A protein surface built from helices poses an awkward chemical problem. Its backbone hydrogen bonds are largely spoken for, so a partner must recognize mostly side chains. At this site on a DinB family protein from Bacteroidota, flexible, well-hydrated glutamines and glutamates lie among serines and patches of hydrocarbon, and any water a binder displaces from the polar groups has to be paid for.

The target sequence is: MKQLTTPIASLLSQILQLLEQLTDKEYSNKIALLSDATIGQHIRHIIEFYLELNTGYASGIINYDKRKRDHSIEVDRTCAINKLQQLIAELEKENISLILETDYSTIDSTAELIKTDYMRELAYNLEHTVHHMALIRVGIYMFNRLELPKDFGVAISTIKYRSTCAQ

The starting binder, a nanobody of 120 residues, is: QVQLQESGGGLVQPGGSLRLSCAASGSISSILLMGWYRQTPGNQRELVATITSSGGAVYADSLKGRFTISRENAENTVYLQMNSLKPEDTAIYYCKYLTLGGSGPVVSYWGQGTQVTVSS

Modelled complex:
């Protein structure tokens, strides 16, 4: 469990610290290099995926495509901070079996049910978080006011794991 | 090495109040969050409240309005004021500090726990 929860907590804490340094305007500014996306939109995507995982932990079923959308997360920096704080605080849970419902929509729109568990969904969300943090880094670079840590968006345990596997 | 110690637990009648505190022995730098959790036998630890270094507090929905988390930054101490206590609040209460270790990894510290018993 801690092999995944520690790097995730580190990434979410990096985001939390970034949000405390941003202004409300910077959070909601459209960024041309990100196809007019905002920092807030990337943050919302990260947060909502973890929120869907938490809801699915209670119900037994996860569907990221049908996740609850809450636009206040992308426009209200304090809302995002509060959600991140709660996510970090509740991250460590017992590993339980879950069902991932995916909408591999074809002509008949049949959903696929995939057996998974909490740890496997944490691993997916770790990679999803890293992806969005790379895009956030591009957006922060354009502000030219903040300097991000060298390792922003990089989980040390994930780097070591990937390096071992590539050899 | 950092160790956390809770205090202020004990036996209280329903409707009563308790104030928990958590102190660290040793040097802690770069504290990101402090929080309180509780655990009943046979269950996972559940969140009670957290507070950031800037004072932002988050509470579990079921406890909103009865419990207040606060911190003393100069002493790196976190408090939990528990009011209108009910028998279902009976649990071991743990503090947790989440810190940014030196050059990167997040480190969490748990206290040893303090028993709160609400009974007539």
């Amino acid at each position: 469990m801690k092999q995944l929860t520690t790097p995730i907590a580190s990434l979410l804490s990096q985001i939390l610290q970034l949000l405390e340094q941003l202004t409300d305007k910077e959070y909601s500014n459209k960024i041309a290099l990100l196809s007019d996306a905002t920092i807030g939109q990337h943050i919302r995507h990260i947060i909502e995926f973890y929120l869907e995982l938490n809801t699915g932990y209670a119900s037994g079923i996860i569907n990221y495509d049908k996740r609850k959308r809450d636009h206040s997360i992308e426009v209200d920096r304090t809302c995002a901070i509060n959600k991140l704080q709660q996510l970090i605080a509740e991250l460590e849970k017992e590993n339980i079996s879950l069902i991932l419902e995916t909408d591999y929509s074809t002509i008949d729109s049949t959903a696929e049910l995939i057996k998974t568990d909490y740890m496997r969904e944490l691993a997916y969300n770790l990679e999803h978080t890293v992806h969005h943090m790379a895009l956030i880094r591009v957006g922060i670079y354009m502000f030219n006011r903040l300097e991000l840590p060298k390792d922003f968006g990089v989980a040390i345990s994930t780097i070591k794991y990937r390096s071992t596997c590539a050899q | 090495q950092v160790q956390l110690q809770e205090s202020g637990g004990g036996l209280v009648q329903p409707g009563g109040s308790l104030r928990l505190s958590c102190a660290a022995s040793g040097s802690i730098s770069s504290i990101l969050l402090m929080g309180w959790y509780r655990q009943t036998p046979g269950n996972q630890r559940e969140l009670v409240a957290t507070i950031t270094s800037s004072g932002g507090a988050v509470y579990a929905d079921s406890l909103k309005g009865r419990f207040t988390i606060s911190r003393e930054n100069a002493e790196n101490t976190v408090y939990l004021q528990m009011n209108s206590l009910k028998p279902e609040d009976t649990a071991i209460y743990y503090c947790k500090y989440l810190t940014l270790g030196g050059s990167g990894p997040v480190v969490s510290y748990w206290g040893q726990g303090t028993q709160v018993t609400v009974s007539s």

Residues are numbered sequentially along each chain, without an antibody numbering scheme. All structures and binding changes here are computed, not measured at the bench. The starting design, which has no reliably predicted binding position, serves as the first running best.

The first design combines G104N and V106P in the binder's CDR3, where neither original residue has contacts that can be assigned. The outcome is a predicted loss of binding, and the pair is dropped. The complex remains uncertain. Both mutations restrict backbone freedom, but there are no contacts to explain the result.

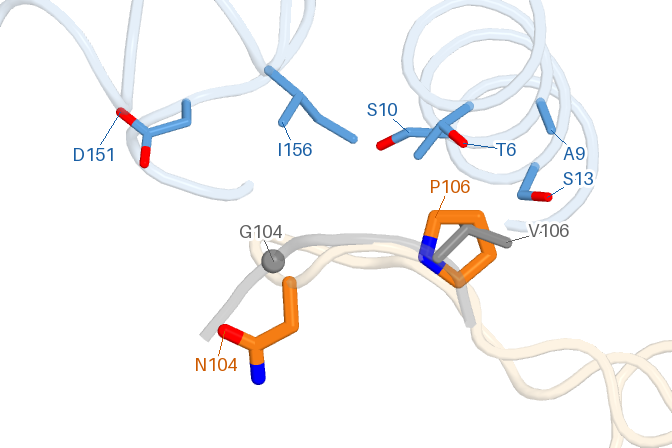
G104N and V106P near the target's Thr6, Ala9, Ser10 and Ser13, with old side chains gray, new ones orange and target residues blue. Only one of the repeated predictions is pictured each time, with dashes for its possible hydrogen bonds; the text follows the consensus of the predictions, so the two can differ.

S54R and G56S alter CDR2, again at positions with no established contacts. The prediction flags a possible affinity gain, and this design becomes the running best. A defined complex emerges: Arg54 lies against the target's Glu20 and hydrogen-bonds to its backbone, while Ser56 hydrogen-bonds to the target's Asn82 and Gln85. These polar links plausibly anchor the loop, although neither mutation can be credited alone.

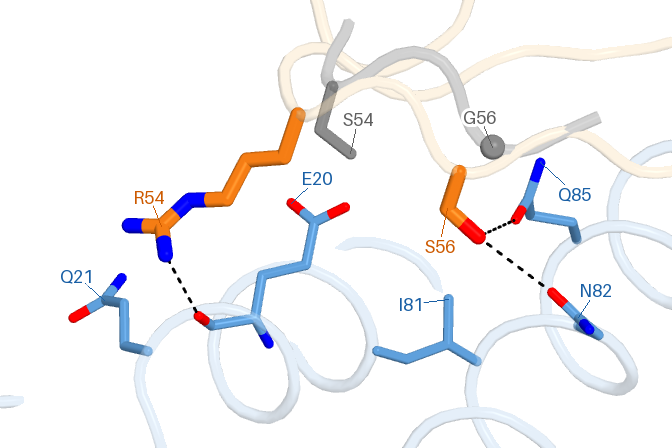
S54R and G56S with the target's Glu20, Gln21, Ile81, Asn82 and Gln85.

T52V replaces a CDR2 threonine that hydrogen-bonds to the target's Glu20 and rests on its Gln85. The model suggests that affinity falls sharply, so Thr52 stays. The nanobody can no longer be placed with confidence. Valine has nearly the shape of threonine but a methyl in place of the hydroxyl, which suggests that a small polar group suits this spot beside a carboxylate.

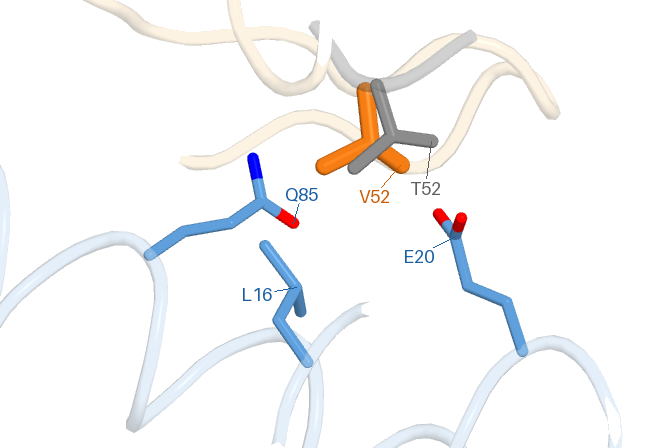
T52V with the target's Leu16, Glu20 and Gln85.

I51H changes the preceding CDR2 residue, which only grazes the target's Gln85. The outcome is a large predicted loss of binding, and Ile51 is retained. No dependable complex remains. So slight a contact hardly explains this; the isoleucine here usually faces a nanobody's core, and a polar ring may disturb the base of the loop.

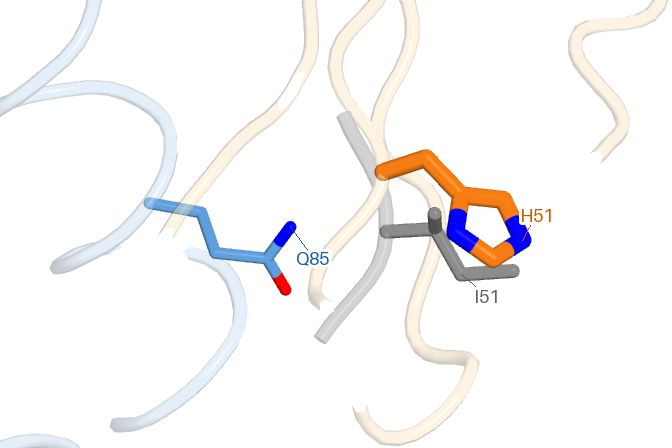
I51H with the target's Gln85.

L98F enlarges a CDR3 leucine that just reaches the target's Ser13 and Ile88. A possible affinity gain is predicted, and the mutation is carried forward. Phe98 settles against the target's Ile88 and Ala89, where its broad ring probably covers nonpolar surface that leucine leaves exposed. Elsewhere, the binder's Lys96 forms a salt bridge with Glu92, its Gln44 hydrogen-bonds to Tyr57, and its Val106 backbone bonds to Ser10. The binder's Thr52 loses its bond to Glu20, so that bond alone may not account for the threonine's value.

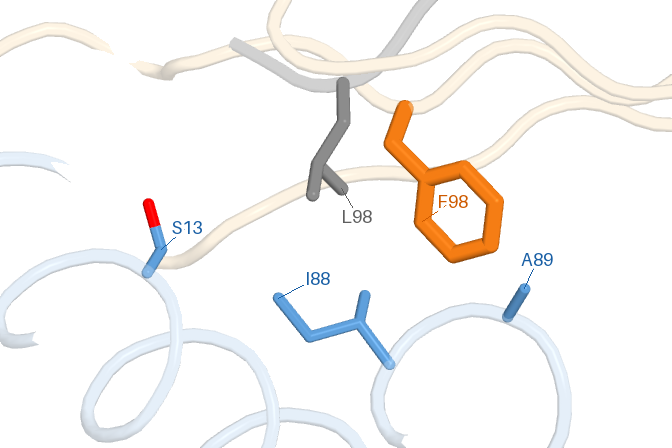
L98F with the target's Ser13, Ile88 and Ala89.

K96A removes the CDR3 lysine paired with the target's Glu92. The model puts affinity far lower than before, and Lys96 is kept. The binding position becomes uncertain. Alanine gives up both the charge and the long aliphatic stem, and either could matter.

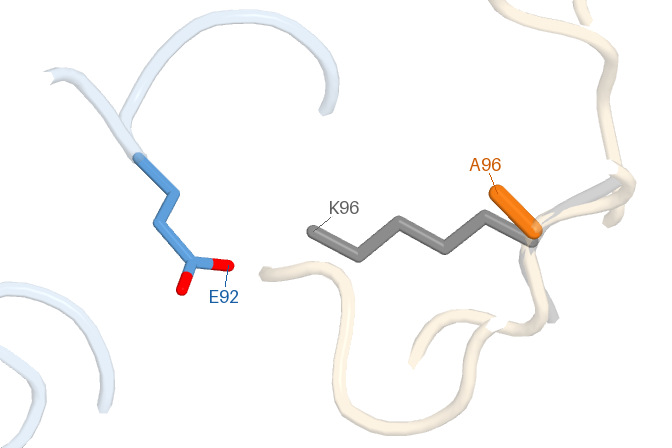
K96A laid onto the earlier design's pose, with the target's Glu92.

V106F puts a ring in place of a CDR3 valine that lies against the target's Ala9 and Ser10 and makes a backbone hydrogen bond to the serine. The outcome is no real change in predicted binding, and the running best stands. Phe106 spreads across the target's Thr6, Ala9, Ser10 and Ser13, and the binder's Arg54 bonds to the Glu20 backbone. The valine's hydrogen bond is absent, however, and covering this rather polar patch may repay little.

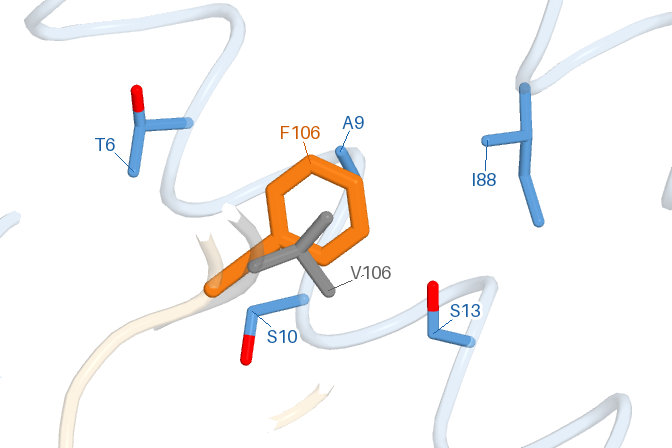
V106F with the target's Thr6, Ala9, Ser10, Ser13 and Ile88.

L32N and F98Q introduce amides in CDR1 and CDR3. Leu32 brushes the target's Ser13, Leu16 and Ile88, while Phe98 covers its Ile88 and Ala89. The prediction flags a possible steep loss of affinity, and both mutations are discarded. No credible arrangement is found for the complex. Amides are costly to bury against hydrocarbon, a likely reason, though the share of each mutation is unknown.

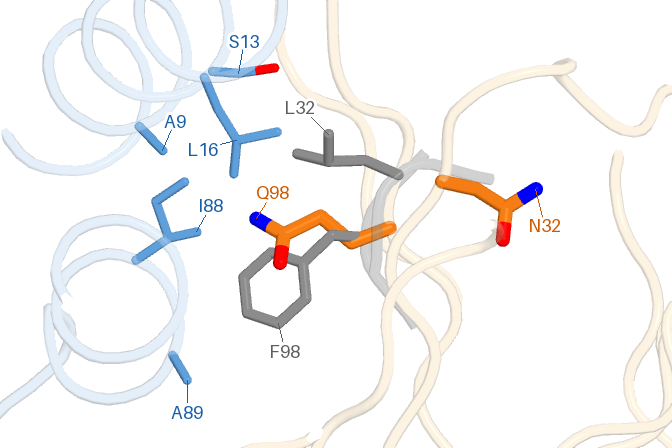
L32N and F98Q with the target's Ala9, Ser13, Leu16, Ile88 and Ala89.

L100V shortens a CDR3 leucine resting on the target's Gln17. The model leaves affinity about where it was, and the mutation is not adopted. Val100 only skims the target's Ser13 and Gln17, while the binder's Thr50 gains packing and a backbone hydrogen bond with Gln85. Either these changes offset each other or the leucine's contact contributes little.

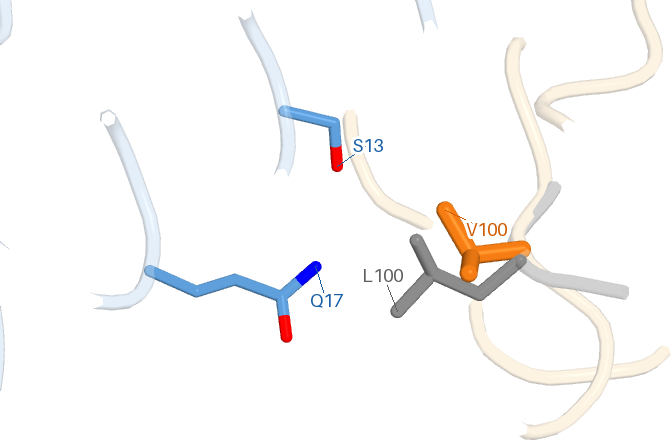
L100V with the target's Ser13 and Gln17.

T52E and S56L return to CDR2. In the running best, Thr52 leans on the target's Gln85, and Ser56 now makes only light contact with its Asn82 and Gln85. The outcome is a predicted loss of binding, so neither is kept. Leu56 packs against Asn82 and makes a backbone hydrogen bond to Gln85. Glu52 still meets Gln85 but brings a negative charge close to the target's Glu20. Repulsion is the likely cause, although the pairing leaves this unproven.

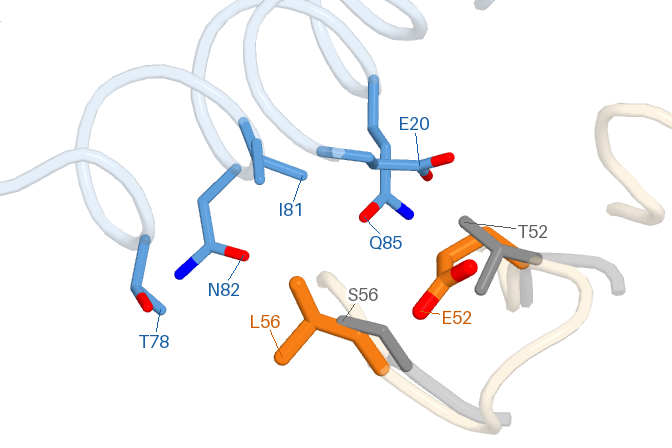
T52E and S56L with the target's Glu20, Thr78, Ile81, Asn82 and Gln85.

L33S trims a CDR1 leucine that lies against the target's Gln85. A possible large affinity loss is predicted, and Leu33 remains. The complex loses its definition. A glutamine has a hydrocarbon stem beneath its amide, and serine is probably too short and polar to cover it.

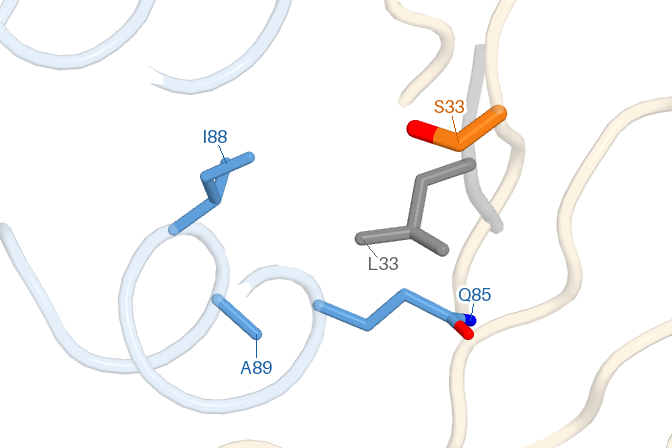
L33S with the target's Gln85, Ile88 and Ala89.

S56H places an imidazole where the binder's serine lightly meets the target's Asn82 and Gln85. The model suggests that affinity is essentially unchanged, and Ser56 stays. His56 packs against Asn82 and hydrogen-bonds to it, with a backbone bond to Gln85 as well. The added contacts may do little more than replace those these amides make with water.

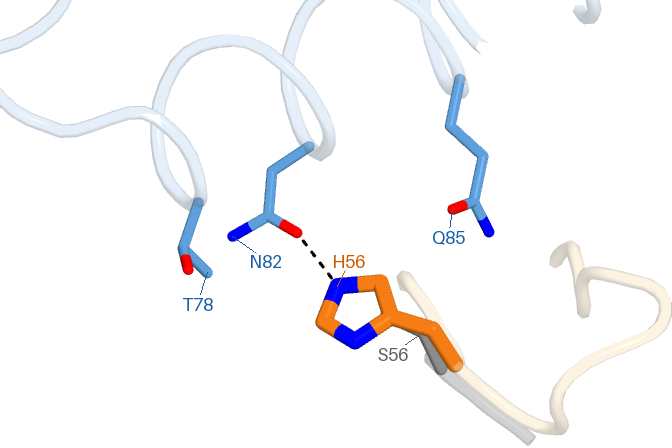
S56H with the target's Thr78, Asn82 and Gln85.

L100I moves the branch point of the binder leucine that rests on the target's Gln17. The outcome is no appreciable change in predicted binding, leaving the running best as it is. Like valine, isoleucine makes only glancing contact with the target's Ser13 and Gln17. The position appears tolerant, at least among aliphatic side chains.

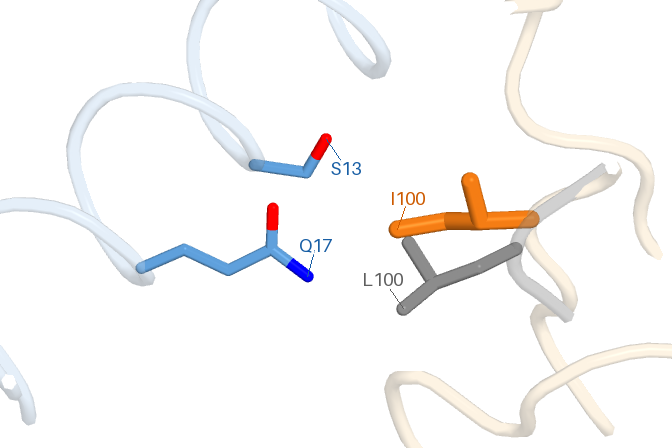
L100I with the target's Ser13 and Gln17.

K96R keeps the positive charge on the binder residue that forms a salt bridge with the target's Glu92. The prediction flags a possible severe loss of affinity, and the lysine is again retained. The nanobody has no trustworthy placement. Charge alone is evidently insufficient: with both alanine and arginine faring poorly, the position seems to need lysine's particular reach and slender shape.

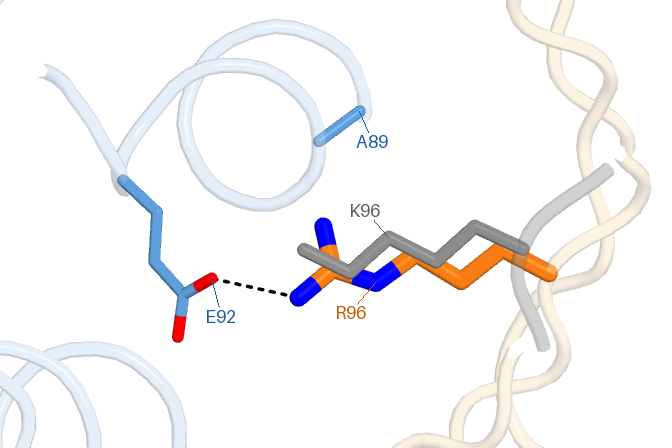
K96R with the target's Ala89 and Glu92.

V58A removes two methyl groups from a CDR2 residue in contact with the target's Asn82. The model puts affinity higher than before, making this the running best. Ala58 fits against the target's Asn82, Gln85 and Gln86. The binder's Leu32 now packs on Leu16, its framework Leu47 meets Gln86, and its Arg54 bonds to the Glu20 backbone. A smaller side chain touching more of the target suggests that valine was holding the surfaces apart.

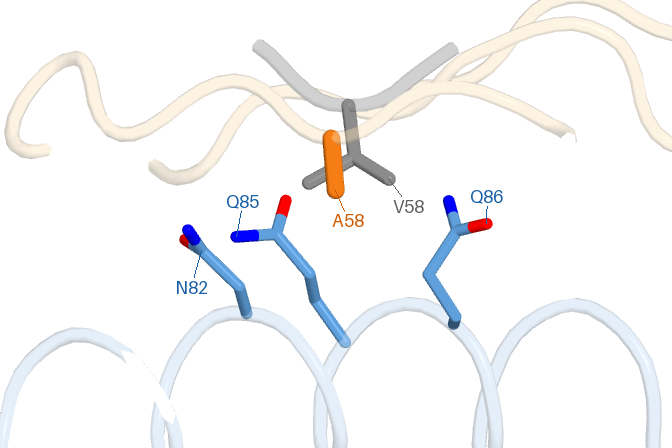
V58A with the target's Asn82, Gln85 and Gln86.

T52Q and F98I change the binder threonine that leans on the target's Gln85 and the phenylalanine that covers its Ile88 and Ala89. The outcome is a large predicted loss of binding, and the pair is set aside. The complex is too uncertain to yield contacts. Glutamine may be too long for its place and isoleucine too small for the ring's, but the effects cannot be separated.

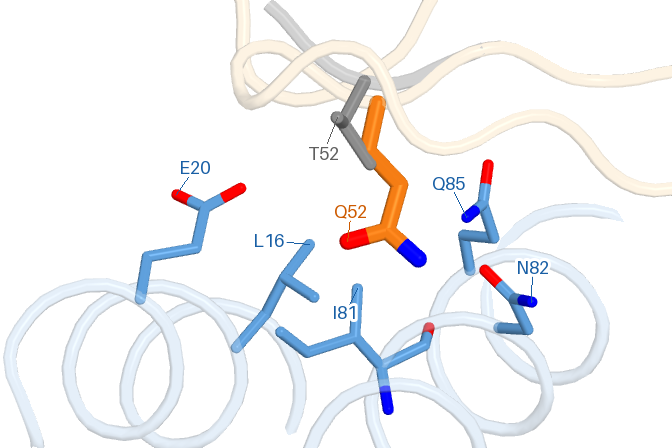
T52Q laid onto the earlier design's pose, with the target's Leu16, Glu20, Ile81, Asn82 and Gln85.

A57T and P105A alter CDR2 and CDR3. Ala57 grazes the target's Asn82 and Gln85, and Pro105 its Thr6 and Ser10. A possible affinity gain is predicted, and both mutations are carried forward. Thr57 and Ala105 keep these faint contacts, with Ala105 also brushing the target's Ile156, while the binder's Val106 loses its packing and hydrogen bond with Ser10. The contacts do not explain the gain, and neither mutation is isolated.

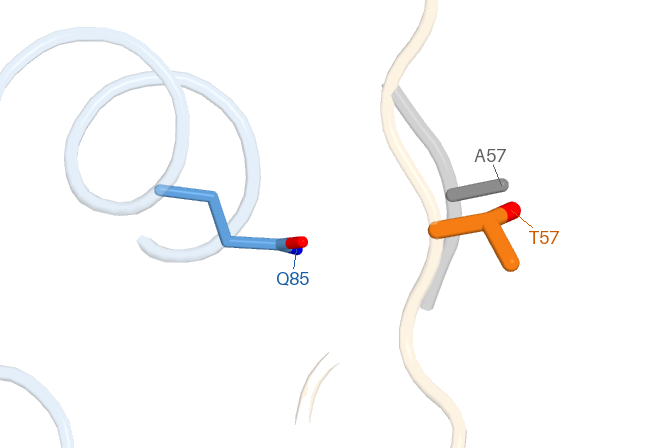
A57T with the target's Gln85.

This design is the overall best. It carries S54R, G56S, A57T, V58A, L98F and P105A, has a confidently modelled interface, and is predicted to bind far better than the start.

Its sequence is: QVQLQESGGGLVQPGGSLRLSCAASGSISSILLMGWYRQTPGNQRELVATITSRGSTAYADSLKGRFTISRENAENTVYLQMNSLKPEDTAIYYCKYFTLGGSGAVVSYWGQGTQVTVSS

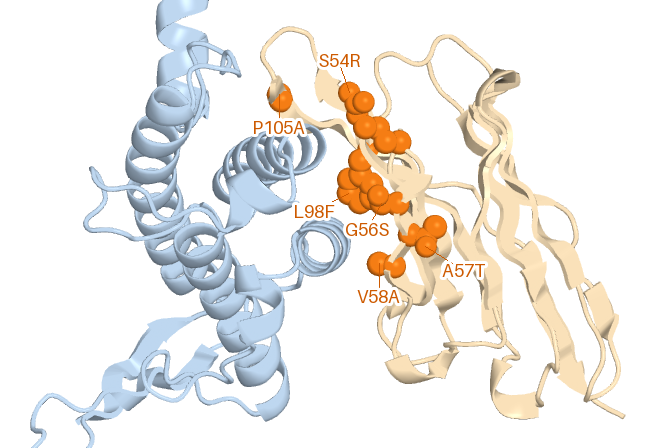
The final complex, with the target pale blue, the binder pale orange and the side chains that differ from the start as orange spheres.

The predictions favor a binder that covers the target's exposed hydrocarbon and surrounds it with well-placed polar groups. The binder's aromatic Phe98 lies over Ile88 and Ala89, its Leu33 over Gln85 and Ile88, and its Leu32 over Ser13, Leu16 and Gln17. Framework residues Tyr37 and Leu47 extend this cover around the target's Ala89.

On the polar side, the target's Gln85 hydrogen-bonds to the binder's Thr50 and Ser56 backbone, its Gln86 to the Tyr59 backbone, and its Ser10 to the Gly104 backbone. The target's Glu20 is met by Arg54 and by the small hydroxyl-bearing Thr52, whose hydrogen bond is present in the final complex. Binder position 58 does better with alanine than with valine. Ile51 and Lys96 are best preserved, although the lysine's salt bridge is not among the final contacts.

The predictions discourage polar replacements in the nonpolar cover, valine or an acid beside the target's Glu20, and arginine as a stand-in for Lys96. Extra bulk at binder positions 56 and 106, or a different aliphatic shape at 100, brings no expected benefit.